# Design review: a nanobody against an SCP2 domain-containing protein

A leucine on a target helix marked this site, offering a hydrophobic side chain and a polar backbone to the same binder. The target was an SCP2 domain-containing protein from Pseudomonadota, and the binder was a 123-residue nanobody. All structures and outcomes here were predicted by a structural model and, though plausible, have not been checked by experiment.

Target sequence: MTPPDRFARLPRLLAADADLMRRGHWLTVECRIDIGAEPFFLSISAGAIANLDRGLRLMRSTAFTFRAAEEAWARYWEPIPKPGWHDLFALTKRGAASMEGDLRPLLQNLQYFKDLLALPRLAQGA

Starting nanobody: EVQLVESGGGLVQAGGSLRLFCAASGFTVSDYLISWLRQAPGKRREWVALIDTDGDTLYADSVKDRFTISRDNAKNTVSLQMNSLKPEDTAIYFCARFDYDDDDDYAPPRIYWGQGTQVTVSS

Predicted starting complex, target first:
Amino acid sequence: MTPPDRFARLPRLLAADADLMRRGHWLTVECRIDIGAEPFFLSISAGAIANLDRGLRLMRSTAFTFRAAEEAWARYWEPIPKPGWHDLFALTKRGAASMEGDLRPLLQNLQYFKDLLALPRLAQGA
Amino acid sequence: EVQLVESGGGLVQAGGSLRLFCAASGFTVSDYLISWLRQAPGKRREWVALIDTDGDTLYADSVKDRFTISRDNAKNTVSLQMNSLKPEDTAIYFCARFDYDDDDDYAPPRIYWGQGTQVTVSS
């Protein structure tokens, strides 16, 4: 399963994790997550995924973008990632990922986002 | 009383440099994640850089390799060195303290803002 296909399963993965949805109840945000060349537009409403659109959306306003190459996401989503590939900020620190935009929603809900974006580790196909 | 006061803003020509300072009182800057954000007229406030409690730094793509955030624990300040300034860097720059809950990793932090300092980059 390719990294974009794994990420596309995120709404189903989150729906199966009621505790994570509850812990994110403070968060309502539109954000963009780039898996290599494939943008995903993620709408979160009170900790639940309201929508996940795969592919470029013109005129779409988002608070922030988090992006990394497919290979970086593949390493991050290993069941037990190696040091330096295990955490979102570790990816950014090593230059494997980047961030842009209004990061206040991310910083205000940092552990929620770390757990959310790690959910594809549970997807079959690794 | 927790206070953050930004200074060092001003008018500068494109290609020039400026250094912003965030002076903290009522807390020790090394105990908290400190971030610079900026807001241009008619735009959302956007993140610029941060320095965490371990001293690790992160930068927005738009400023990477041009801006440097640093911390002076003796003066209890955080600074933002801004080089190779562009007209697109024109904004009010804010420093902010993010105060995370020690007992609940999922609780949103309290955010303490400074009043901001204006940076204007002329072409």

Numbering ran sequentially along each chain, not by an antibody scheme. In the starting design, the nanobody's CDR2 and CDR3 loops met at that leucine, target Leu107. CDR2 also reached target Phe89, Thr92 and Lys93, CDR3 extended past target Gln108 to Asp115, and the framework covered the stretch from target Ser98 to Arg104.

## The surface around target Leu107 and Gln108

Trial 1 changed binder isoleucine 111, a CDR3 residue resting against target Gln108, to tyrosine. The edit likely disfavored complex formation strongly compared with the starting design. The variant could not be placed reliably on the target, so its contacts were unknown. A long aromatic side chain may have been too bulky for the space.

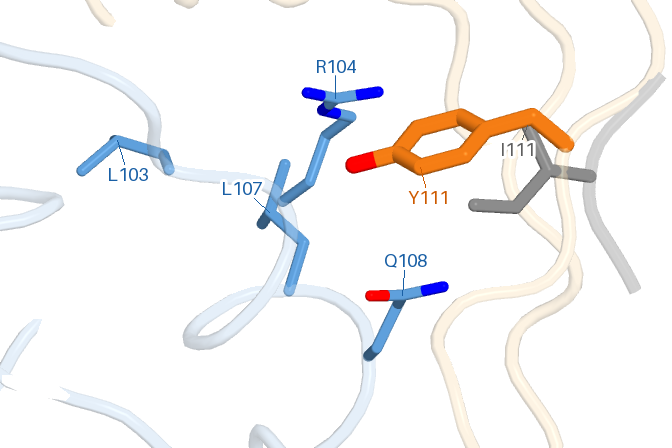
Isoleucine 111 (gray) to tyrosine (orange), laid onto the earlier design's pose, with target Leu103, Arg104, Leu107 and Gln108 in blue. In every panel, a dashed line is a polar contact in that particular model; a bond that most other predictions lack is treated as absent in the text.

Trial 2 changed binder leucine 50, which touched target Leu107 from CDR2, to tyrosine. Against the target, this made for a far worse predicted binder. No dependable binding arrangement emerged. Paired leucines can fit closely, and a rigid ring probably disturbed that fit.

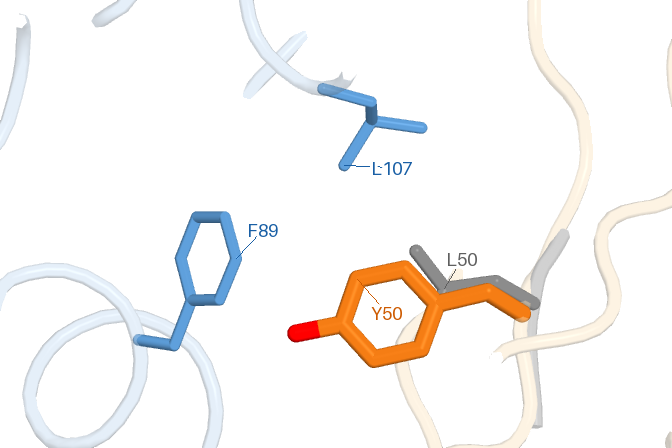
Leucine 50 to tyrosine, beside target Phe89 and Leu107.

Trial 3 changed binder phenylalanine 98, which lay against target Leu107 from CDR3, to valine. The variant was predicted to bind far more weakly than the best design so far. Its position on the target was uncertain, but the much shorter valine plausibly left the target leucine partly uncovered.

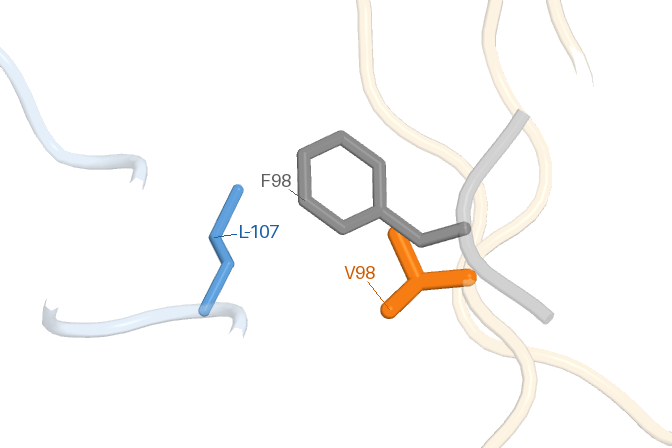
Phenylalanine 98 to valine, beside target Leu107.

Trial 4 changed binder proline 109, a CDR3 contact of target Gln108, to threonine. This likely hindered complex formation greatly, and it gave no trustworthy structure of the complex. Threonine gave up proline's rigidity and added a branch next to the backbone, a combination that may have suited the loop poorly.

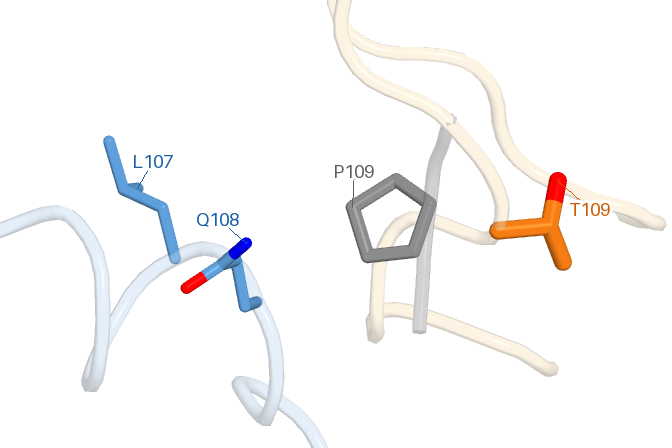
Proline 109 to threonine, overlaid on the earlier design's pose near target Leu107 and Gln108.

## CDR3 along the target helices

Trial 5 changed binder tyrosine 106 to leucine. The tyrosine had nestled among target Arg23, Gln111, Tyr112 and Asp115, hydrogen bonding to the aspartate. The edit made for a much poorer binder in the prediction, with no settled placement. Leucine had neither a broad ring nor a hydroxyl, and either loss could have been responsible.

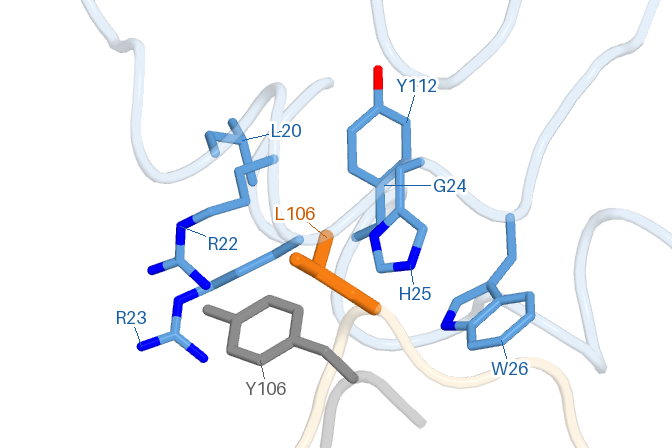
Tyrosine 106 to leucine, laid onto the earlier design's pose among target residues including Leu20, Arg23, Trp26 and Tyr112.

Trial 6 changed binder tyrosine 100 to phenylalanine. The tyrosine had touched target Leu110 and hydrogen bonded to the backbone of target Leu107. Compared with the best design so far, the variant was expected to bind far more weakly. Its contacts could not be assigned, but since only the hydroxyl was removed, that hydrogen bond was probably an important anchor.

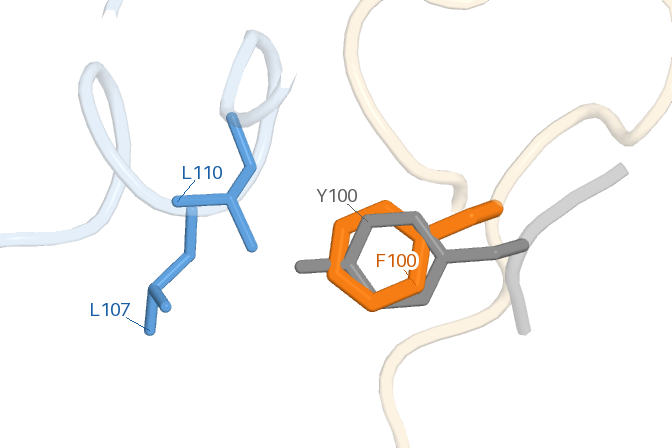
Tyrosine 100 to phenylalanine, overlaid on the earlier design's pose with target Leu107 and Leu110.

Trial 7 changed binder isoleucine 111, the neighbor of target Gln108, to glutamine. The edit likely disfavored complex formation, though less severely than tyrosine had. The binding geometry was again unclear. Both replacements were longer and more polar than isoleucine, suggesting a preference for a compact hydrophobic side chain.

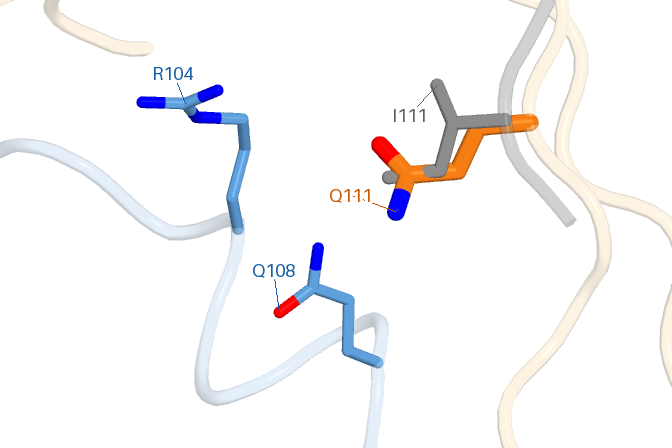
Isoleucine 111 to glutamine, beside target Arg104 and Gln108.

Trial 8 changed binder phenylalanine 98, the ring against target Leu107, to methionine. This made for a far worse predicted binder, and the model found no convincing fit. Taken with valine, the result suggested that hydrophobicity alone was insufficient and that a flat ring mattered. The starting design remained the best design so far.

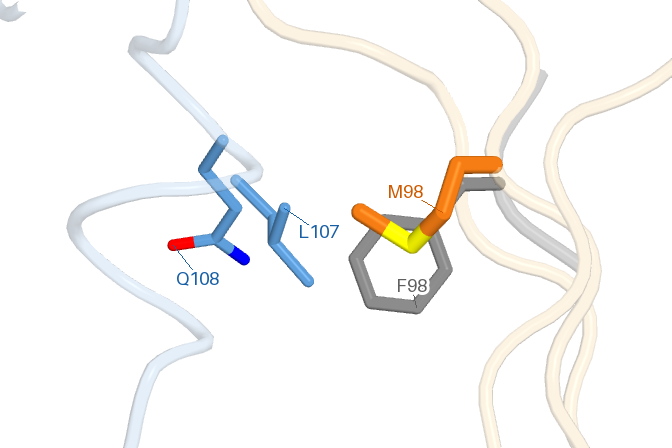
Phenylalanine 98 to methionine, beside target Leu107 and Gln108.

## Loop contacts at target Phe89 and Gln111

Trial 9 changed binder leucine 58 to phenylalanine, at a CDR2 position facing target Phe89, Thr92 and Lys93. The variant was predicted to bind more tightly than the best design so far, and the edit was carried forward. The ring kept the same partners, while binder Pro108 lost its contact with target Trp26. A broader, flatter side chain probably fitted better against the target's phenylalanine and the hydrocarbon part of its lysine.

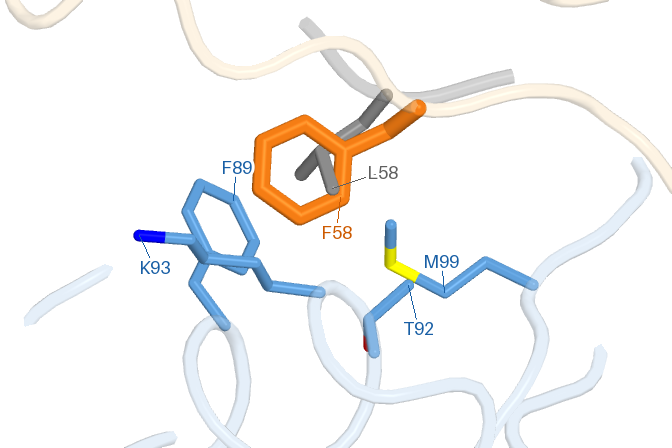
Leucine 58 to phenylalanine, with target Phe89, Thr92, Lys93 and Met99.

Trial 10 changed binder aspartate 105, which leaned on target Gln111, to proline. The edit likely favored complex formation and was kept alongside binder Phe58. Proline still touched Gln111, and binder Pro108 regained target Trp26. It may have steadied CDR3 just ahead of binder Tyr106, or eased repulsion within the loop's run of aspartates.

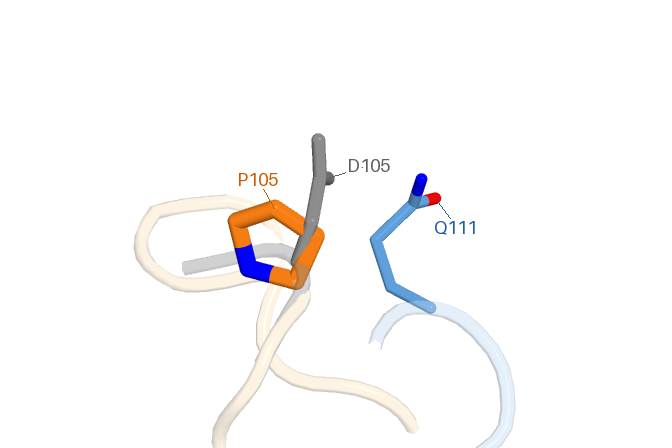
Aspartate 105 to proline, beside target Gln111.

Trial 11 changed binder phenylalanine 58, lying over target Phe89, Thr92 and Lys93, to tyrosine. This made for an essentially unchanged binder in the prediction, so phenylalanine stayed. Tyrosine met the same residues, while binder Tyr100 lost touch with target Leu110. The added hydroxyl formed no hydrogen bond with the target, which may explain why it brought no gain.

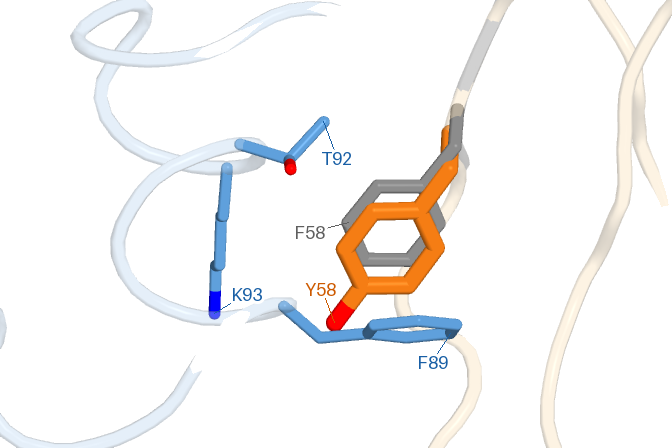
Phenylalanine 58 to tyrosine, with target Phe89, Thr92 and Lys93.

## Target Gln108 and the patch under CDR2

Trial 12 changed binder proline 109, still resting on target Gln108, to alanine. The variant was predicted to bind far more tightly than the best design so far, and it took that place. Alanine kept the contact and added hydrogen bonding from its own backbone to Gln108, including to that residue's backbone. Binder Phe98 now reached target Gln108 and binder Ile111 reached target Arg104, although binder Tyr100 parted from target Leu110.

Proline's backbone nitrogen could not donate a hydrogen bond. Alanine probably supplied that donor while being small enough to let the loop settle close. Threonine had offered the same donor on the starting design, so side-chain shape apparently mattered too.

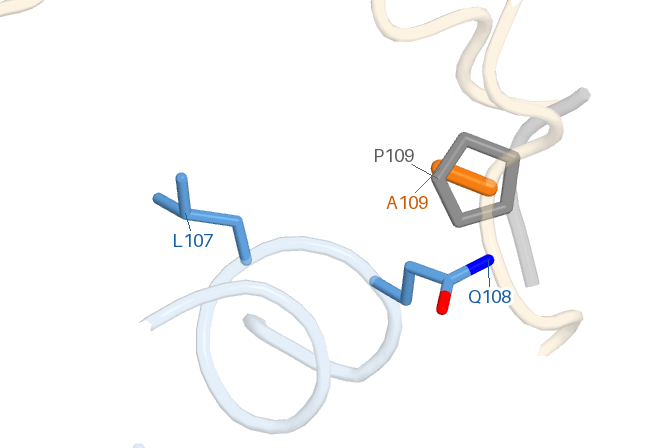
Proline 109 to alanine, beside target Leu107 and Gln108.

Trial 13 changed binder phenylalanine 58, the cover for target Phe89, Thr92 and Lys93, to glutamine. The edit likely left complex formation about the same and was not adopted. Glutamine touched Phe89 and Lys93 and hydrogen bonded to Thr92, while binder Asp52 gained a salt bridge to target Lys93. These polar interactions may have compensated for the missing ring.

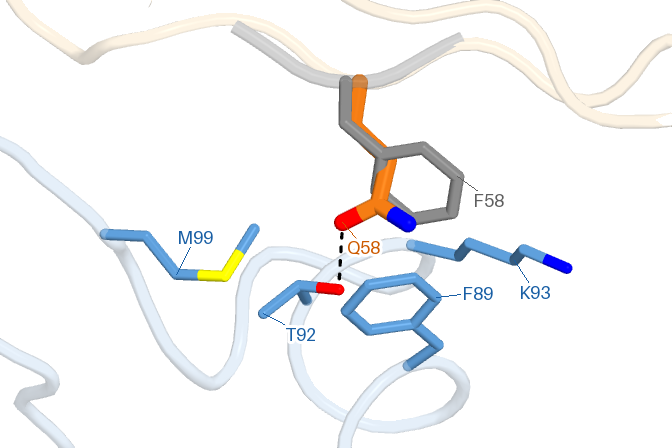
Phenylalanine 58 to glutamine, with target Phe89, Thr92, Lys93 and Met99.

Trial 14 changed binder alanine 109, which touched target Gln108 and bonded to it through the backbone, to tyrosine. Against the target, this made for a far worse predicted binder, and alanine was retained. Tyrosine preserved those interactions and also reached target Leu107 and Leu110, but binder Tyr100 lost its hydrogen bond to the Leu107 backbone. The new ring may have crowded out that anchor, consistent with the cost of removing the Tyr100 hydroxyl in trial 6.

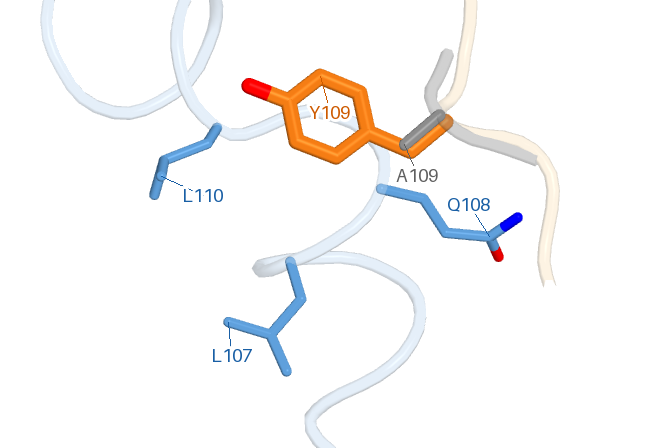
Alanine 109 to tyrosine, with target Leu107, Gln108 and Leu110.

Trial 15 changed binder phenylalanine 98, by then touching target Leu107 and Gln108, to tyrosine. The variant and the best design so far were expected to bind about equally, so phenylalanine stayed. Tyrosine kept those partners, binder Leu33 came against target Leu107, and binder Asp61 no longer sat near the like-charged target Glu100. Unlike valine and methionine, tyrosine preserved the aromatic ring, which was probably the feature that counted.

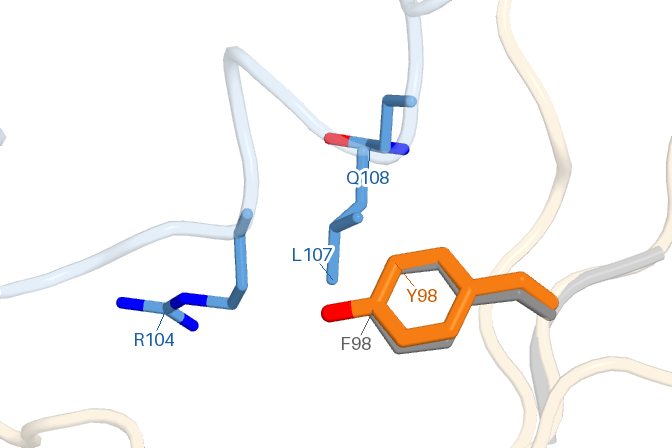
Phenylalanine 98 to tyrosine, with target Arg104, Leu107 and Gln108.

## The whole interface

The best design overall came from trial 12 and combined leucine 58 to phenylalanine, aspartate 105 to proline and proline 109 to alanine. It was predicted to bind far better than the starting design, and its interface was modelled with confidence.

Final nanobody: EVQLVESGGGLVQAGGSLRLFCAASGFTVSDYLISWLRQAPGKRREWVALIDTDGDTFYADSVKDRFTISRDNAKNTVSLQMNSLKPEDTAIYFCARFDYDDDDPYAPARIYWGQGTQVTVSS

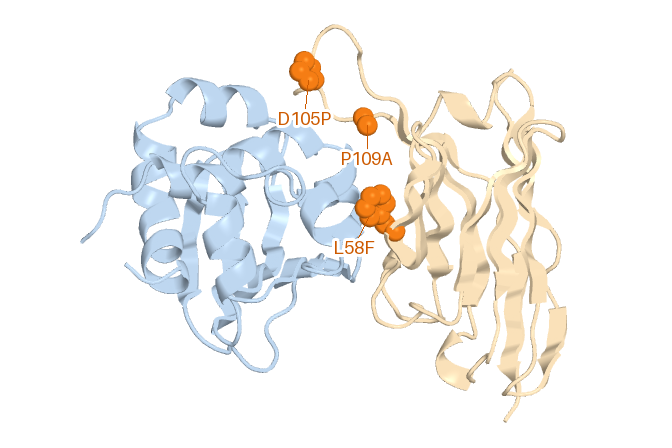
The final complex, with the target in pale blue, the binder in pale orange and the side chains that differ from the start as orange spheres.

The predictions favored a binder that covered target Leu107 and hydrogen bonded to the backbone there and at Gln108. On the binder, that meant leucine at 50, phenylalanine or tyrosine at 98, tyrosine at 100, a small alanine at 109 and isoleucine at 111. Farther along CDR3, they favored proline at 105 and tyrosine at 106, which in the final design hydrogen bonded to target Arg23 and Asp115. Binder position 58 was more permissive: phenylalanine outranked leucine, and tyrosine or glutamine did about as well as phenylalanine. The framework contacts went untested.

The predictions weighed against removing the ring at binder position 98, dropping the hydroxyl at 100, or trading the tyrosine at 106 for leucine. They also disfavored threonine at 109, glutamine at 111 and a bulky tyrosine at 50, 109 or 111. Around the target's central leucine, a close fit with intact hydrogen bonds to the backbone appeared to matter more than added bulk.